User: This minibinder covers an arginine-rich surface of strands and loops on the RNA 2',3'-cyclic phosphodiesterase from Boseongicola.

Target: MRLFLGIDLPDTLRGALEGLQKGLPPGRPVPWENFHLTLVFLGDVPEPLTDELDLALDGMRFCLPPITLSGLGQFGSASPRAIWVGVTPLPPLEALHRRLANAARRVGCDIPSRRFVPHVTLTRFARDTVDPIAVARAFEKRGRVELPAFQPYALTLFRSHLRTDGPVYEPLADYPITPDPTI

Starting binder: MYESDRELFRAVVDEAIAALERGDLERAGELGDIIYWMLEDGAYDEPSLERLFAAALRSGHPRFVEELVEDAEDAPFGEFLKEVWRRVKAAQ

Modelled complex:
């Protein structure tokens, strides 16, 4: 199964993300139901190993502070391939990413080589279908993007299904996230 | 009908190789976009990716791979693509 661990977004943020899409150069907008924050990409995981991973994650405890979607970015500089919104604060997300990746490796998952760049994708582009200057101008006109903070409640194990009209994400399991203890 | 994401990736790669070998660069480009999105979703296998990159070199179309690598440079899978390309070039 092709799996990832991530955070599902509340509907109010999905509405705000949809609003952000409308102000950007058109492309292939990410559908409402597909907005997500990936914490660990697991790749192709055999079904028996998925059961071992579920057991390991059930034995862990997770906490995060409120997180904020803020700042527009892109992948692909000469030919923009994606526009996304960033995520803060980074240190607790990076720590959680490392804990999850290490837990997956301990159960025997072969974690794909990927740099951790926490983001929520808004729109994708085929090569050479959008002017990088038009993207830069759209970012300048939007100014500072900052969505309301939200408290994550669960880490979700997703299965990604490949479809001809784009991926479909199926939630398989949730693992509770408690608020970061405020002192 | 494909039983796994790896089988689907292999089928897309085989079609891209065929397009490169006949010089149909428009079709190869379309398949390259699909391959880019499959890489982003992790629906790939490394041996098939190596076959594709080797076929691009053999057919005289290294730009097909160079564009994928360039577009992915700042993406999470970018260093992986660069390493595969380096290995394939070194093996020629």

Expert: All structures and outcomes here come from computation, not measurement. Each step is compared with the incumbent, the best design so far.

User: Binder Tyr36 rests against target Arg81, and binder Asp41 pairs with target Arg2. What does Y36H/D41T do?

Expert: It ranks far lower. No reliable binding arrangement emerges, so contacts cannot explain why.

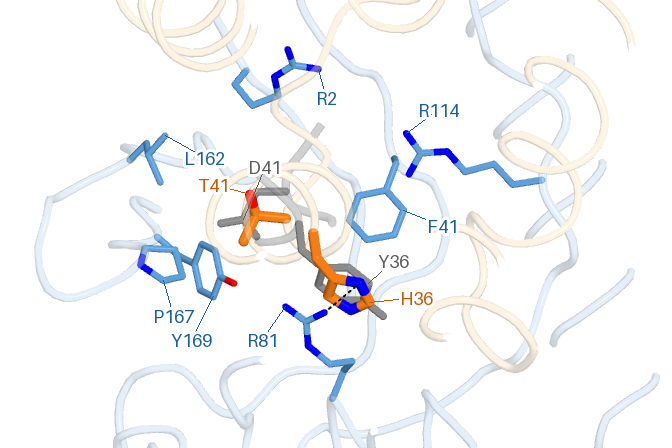
Y36H/D41T near target Arg2 and Arg81, with old side chains gray, new ones orange and target residues blue. These views use one predicted model apiece and draw its polar contacts as dashes; some don't hold up in repeat predictions, and the text doesn't count them.

User: What about D41N/D74P? Binder Asp74 touches target Phe75 and hydrogen-bonds to Gly76 and Arg115.

Expert: Predicted binding is much weaker, and the binder's placement is uncertain. Proline may distort the loop, but neither mutation is tested alone.

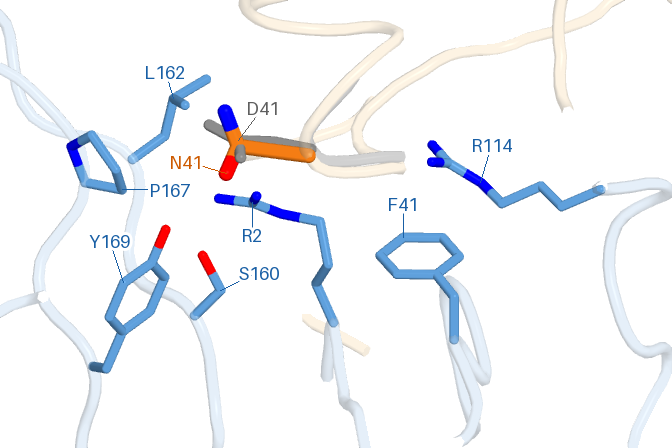
D41N, overlaid on the earlier pose, near target Arg2 and Tyr169.

User: And Y36M/D74L, at those same contacts with target Arg81 and Gly76?

Expert: It is predicted to be strongly deleterious. Both replacements still pack, but hydrogen bonds to target Gly76 and Arg114 disappear, suggesting that packing cannot replace them.

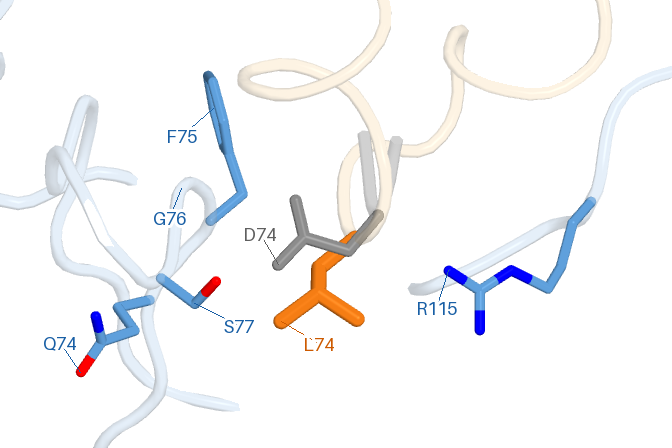
D74L beside target Phe75, Gly76 and Arg115.

User: Binder Asp41 and Ala43 both meet target Arg2. How does D41R/A43T fare?

Expert: It ranks lower. The salt bridge goes, binder Thr43 only grazes Arg2, and binder Arg41 approaches target Arg124, which probably repels it.

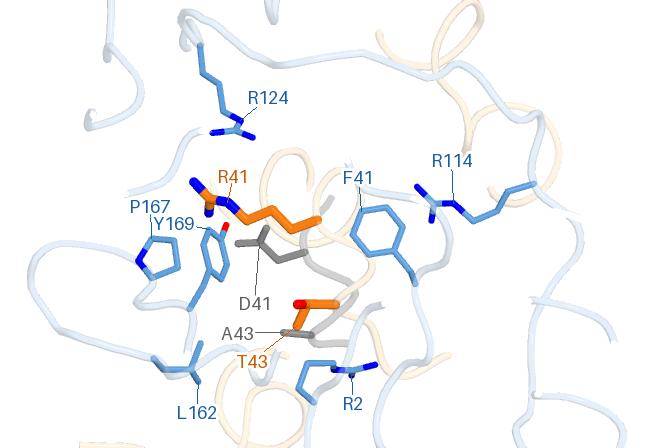
D41R/A43T near target Arg2, Arg124 and Pro167.

User: D5F/D33S replaces acids paired with target Arg2 and Arg81, respectively. What follows?

Expert: It is expected to reduce affinity. Binder Phe5 packs against target Arg2, Ser160 and Leu162, but that apparently cannot repay losing both salt bridges and a hydrogen bond to target Arg127.

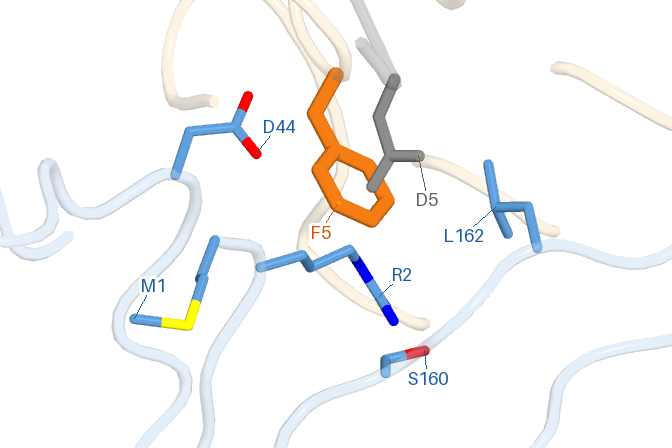
D5F near target Arg2, Ser160 and Leu162.

User: Binder Ala75 sits in a loop against target Phe75. What about A75W?

Expert: It is predicted to be very harmful. No dependable complex emerges; tryptophan may simply be too large here.

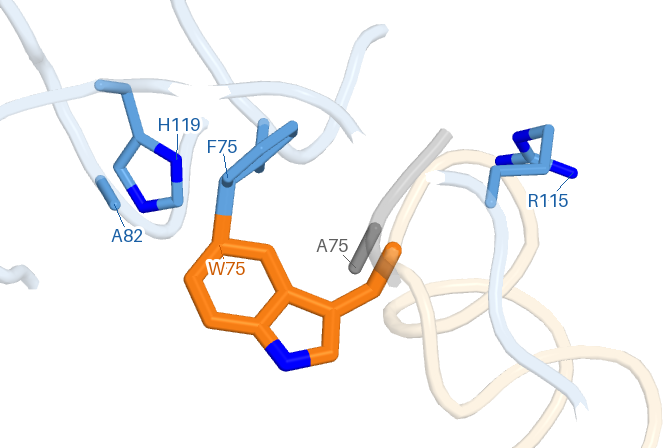
A75W beside target Phe75 and Arg115.

User: And G42Y/P76E? Binder Gly42 makes little contact, while Pro76 lies against target Phe75 and Arg114 and bonds to Arg115's backbone.

Expert: Predicted binding is weaker. Tyrosine reaches target Phe41 and glutamate reaches target Val117, but the binder's backbone loses bonds to Arg114 and Arg115, which may cost more.

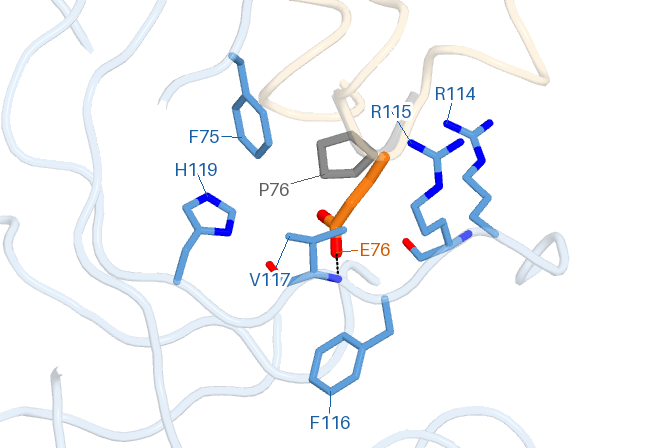
P76E near target Phe75, Arg115 and Val117.

User: Binder Glu40, in helix 2, forms a salt bridge with target Arg124. What does E40M do?

Expert: It is predicted to be beneficial and becomes the incumbent. Methionine packs against target Ala82 and Arg124, while binder Trp37 gains contact with target Arg124 and Phe125. Nonpolar packing seems to suit this spot better than charge.

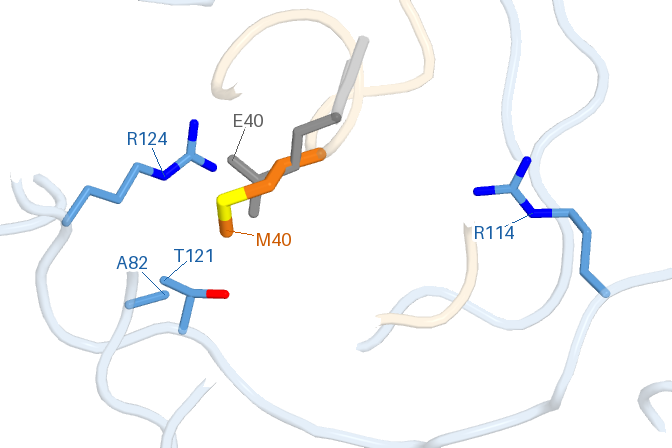
E40M beside target Ala82 and Arg124.

User: Binder Asp33 and Asp71 both engage target Arg81 and Arg127. How about D33E/D71A?

Expert: The pair ranks far lower. Binder Ala71 loses the salt bridges; Glu33 keeps its own but, like Trp37, loses contact with target Ala126. Disturbed helix 2 packing could contribute.

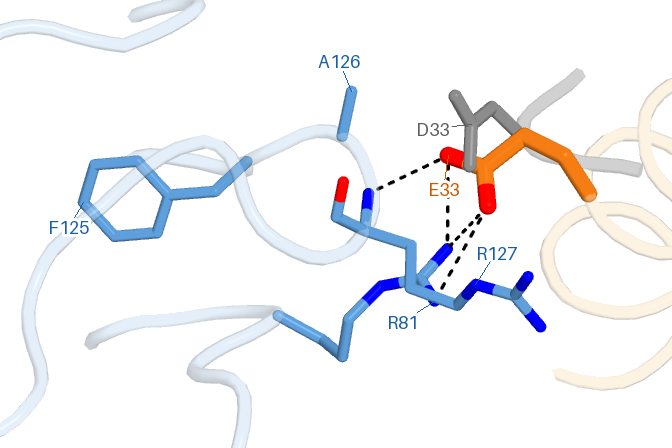
D33E near target Arg81, Ala126 and Arg127.

User: Binder Met38 touches target Leu162, and binder Tyr44 hydrogen-bonds to target Arg2 and Arg114. What of M38N/Y44Q?

Expert: Predicted binding is stronger, and both mutations carry forward. Asparagine keeps the Leu162 contact and bonds to Arg2; glutamine reaches target Pro112 and Asp110's backbone. These polar contacts may help, though the credit cannot be divided.

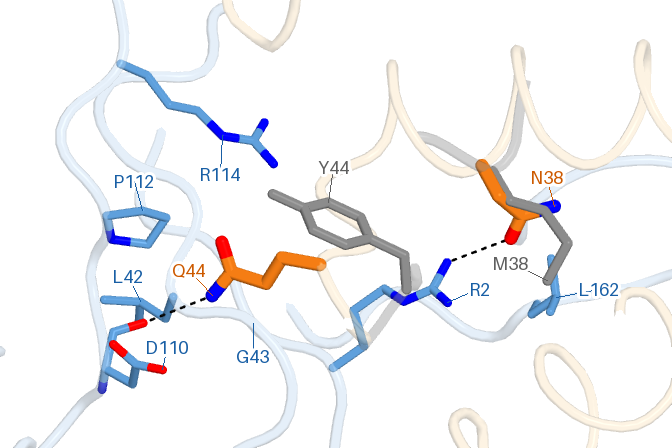
M38N/Y44Q near target Arg2, Asp110, Pro112 and Leu162.

User: And Y36R/R63K? Binder Tyr36 leans on target Arg81, and binder Arg63 lies near target Arg127.

Expert: It is expected to reduce affinity sharply. Lysine makes no lasting contact, while the new arginine puts positive charge beside Arg81. Every replacement tried for Tyr36 accompanies a large drop, suggesting its ring matters, though none is isolated.

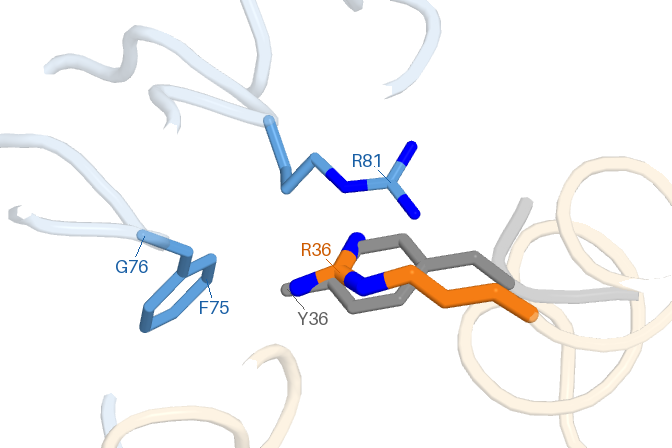
Y36R beside target Phe75 and Arg81.

User: Binder Asp41 now pairs with target Arg124 and bonds to Tyr169. What does D41E change?

Expert: It is predicted to be neutral, so the incumbent stays. Glutamate preserves both interactions, and its added packing against target Pro167 and Tyr169 may offset hydrogen bonds lost elsewhere.

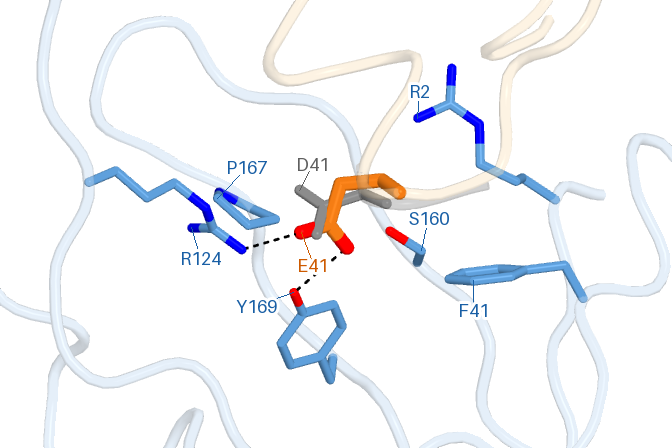
D41E near target Arg124, Pro167 and Tyr169.

User: Binder Leu8 and Asn38 both touch target Leu162, with the asparagine also bonding to target Arg2. What about L8F/N38W?

Expert: It ranks higher and becomes the incumbent. Both rings pack against target Leu162 and Arg163, and tryptophan trades the Arg2 bond for one to Arg163's backbone. Covering more of this loop probably explains the joint gain.

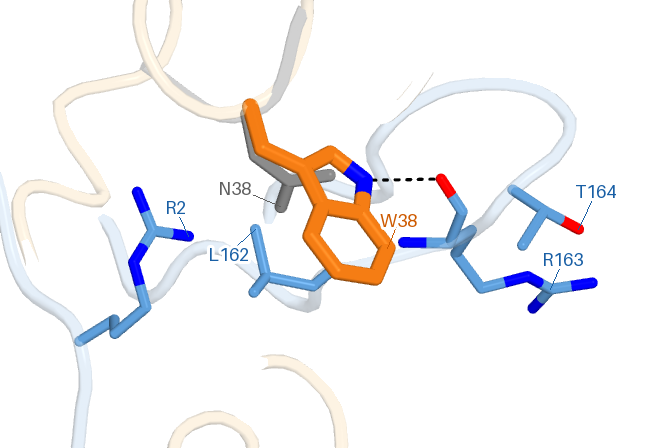
N38W beside target Leu162, Arg163 and Thr164.

User: And A75E/F80D? Binder Ala75 contacts target Phe75 and Arg115, while binder Phe80 only brushes target Ser113.

Expert: This step is predicted to be harmful. Glutamate keeps alanine's contacts and aspartate pairs with target Arg114, but the binder backbone at Leu39 and Met40 releases that arginine. The new bridge may compete with those bonds.

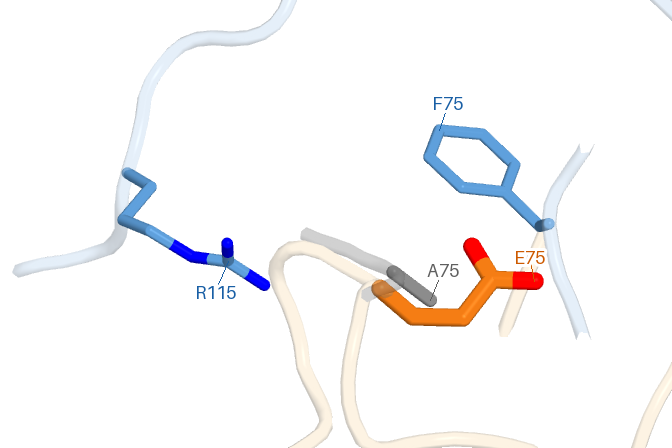
A75E beside target Phe75 and Arg115.

User: Binder Asp5 now bonds to target Leu162's backbone, and binder Pro76 touches target Phe75, Arg114 and Val117. How does D5Y/P76Q do?

Expert: Predicted binding is weaker. Tyrosine still packs but lacks that bond, and glutamine loses the Arg114 and Val117 contacts. Either loss could be responsible.

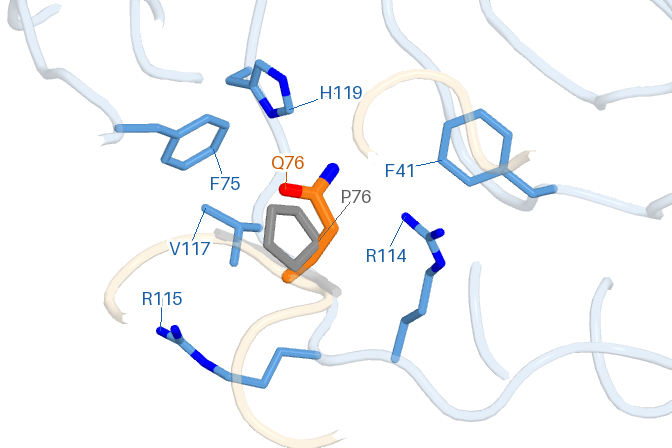
P76Q near target Phe75, Arg114 and Val117.

User: What about F9I/D41N? Binder Phe9 touches target Leu162, and binder Asp41 engages target Arg2, Arg124, Pro167 and Tyr169.

Expert: It is predicted to be harmless, though the incumbent stays. Isoleucine still meets Leu162, and asparagine keeps only the Tyr169 bond. The charge thus seems dispensable here, hinting that proline drives the earlier D41N/D74P drop, albeit in a different background.

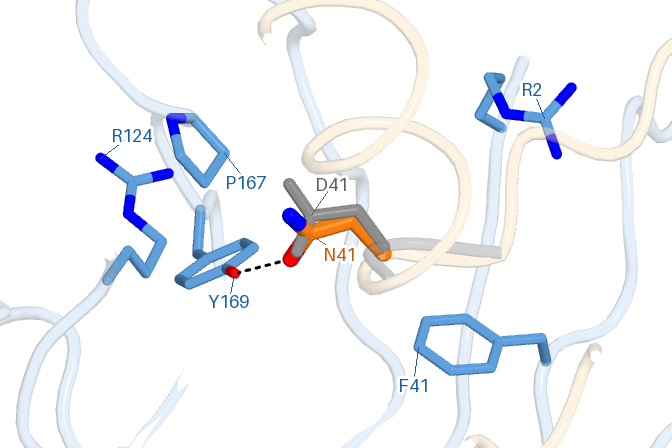
D41N near target Arg124 and Tyr169.

User: Binder Gly42 skims target Phe41 and Arg114, and binder Ala75 still meets target Phe75 and Arg115. What does G42W/A75Y do?

Expert: It ranks far lower. Both rings find packing, but binder backbone bonds to Arg114 and Arg115 vanish. As in earlier steps at these positions, bulk may displace the backbone.

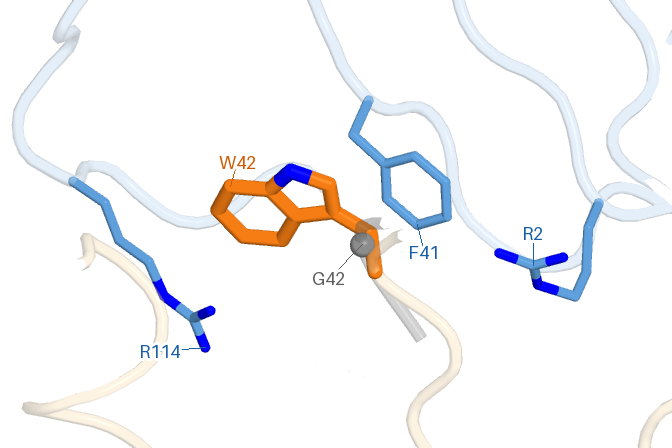
G42W beside target Phe41 and Arg114.

User: And D71P/E73N? Binder Asp71 bridges to target Arg81 and Arg127, while binder Glu73 hardly reaches target Arg115.

Expert: Predicted binding is about the same, and the incumbent stays. Asparagine remains peripheral. Proline loses the bridges but keeps the Arg81 packing and a backbone bond to target Gly76. The earlier alanine keeps neither, so these may matter more than charge.

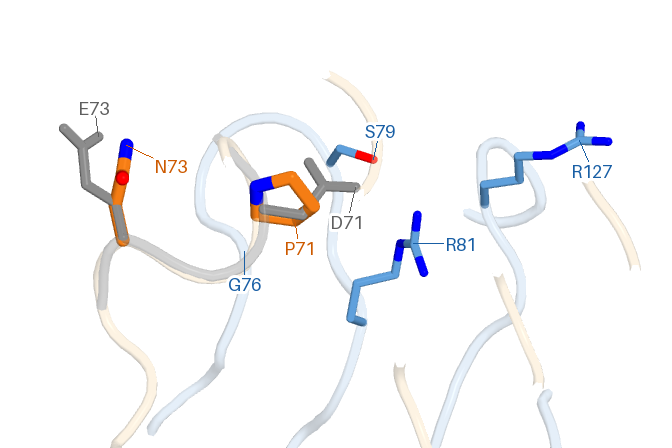
D71P/E73N near target Gly76, Arg81 and Arg127.

User: Which design is best overall, and what does this target want?

Expert: The design carrying L8F/M38W/E40M/Y44Q ranks far higher than the start, with a confidently modelled interface.

Final binder: MYESDREFFRAVVDEAIAALERGDLERAGELGDIIYWWLMDGAQDEPSLERLFAAALRSGHPRFVEELVEDAEDAPFGEFLKEVWRRVKAAQ

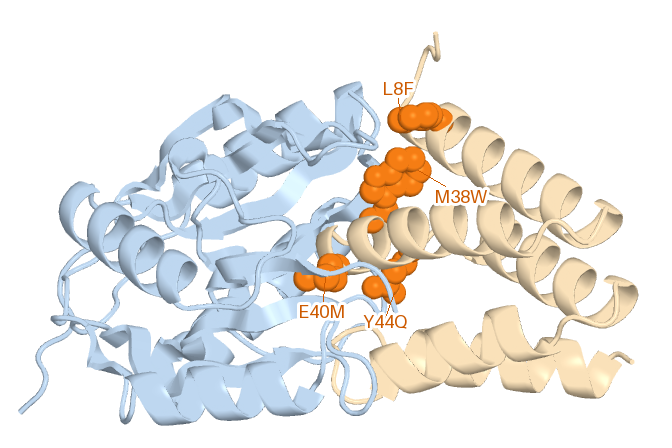
The final complex, with the target pale blue, the binder pale orange and side chains differing from the start as orange spheres.

The predictions favor nonpolar packing amid polar anchors. On the binder, that means aromatic Phe8 and Trp38 over the target's Leu162 loop, Trp37 and Met40 against target Arg124, and Tyr36 against target Arg81. They also favor polar Gln44 near target Pro112 and retaining binder Asp5, Asp33 and Asp74, which bond to the target's backbone. Small Ala75 and rigid Pro76 suit the binder loop facing target Phe75. Most of these preferences rest on paired mutations, and Trp37's on contacts alone.

Binder positions 41 and 71 can lose their charge in variants that preserve their bonds to target Tyr169 and Gly76. The predictions disfavor arginine at binder positions 36 and 41, bulky rings at 42 and 75, and changes that pull the binder's backbone away from target Arg114 and Arg115.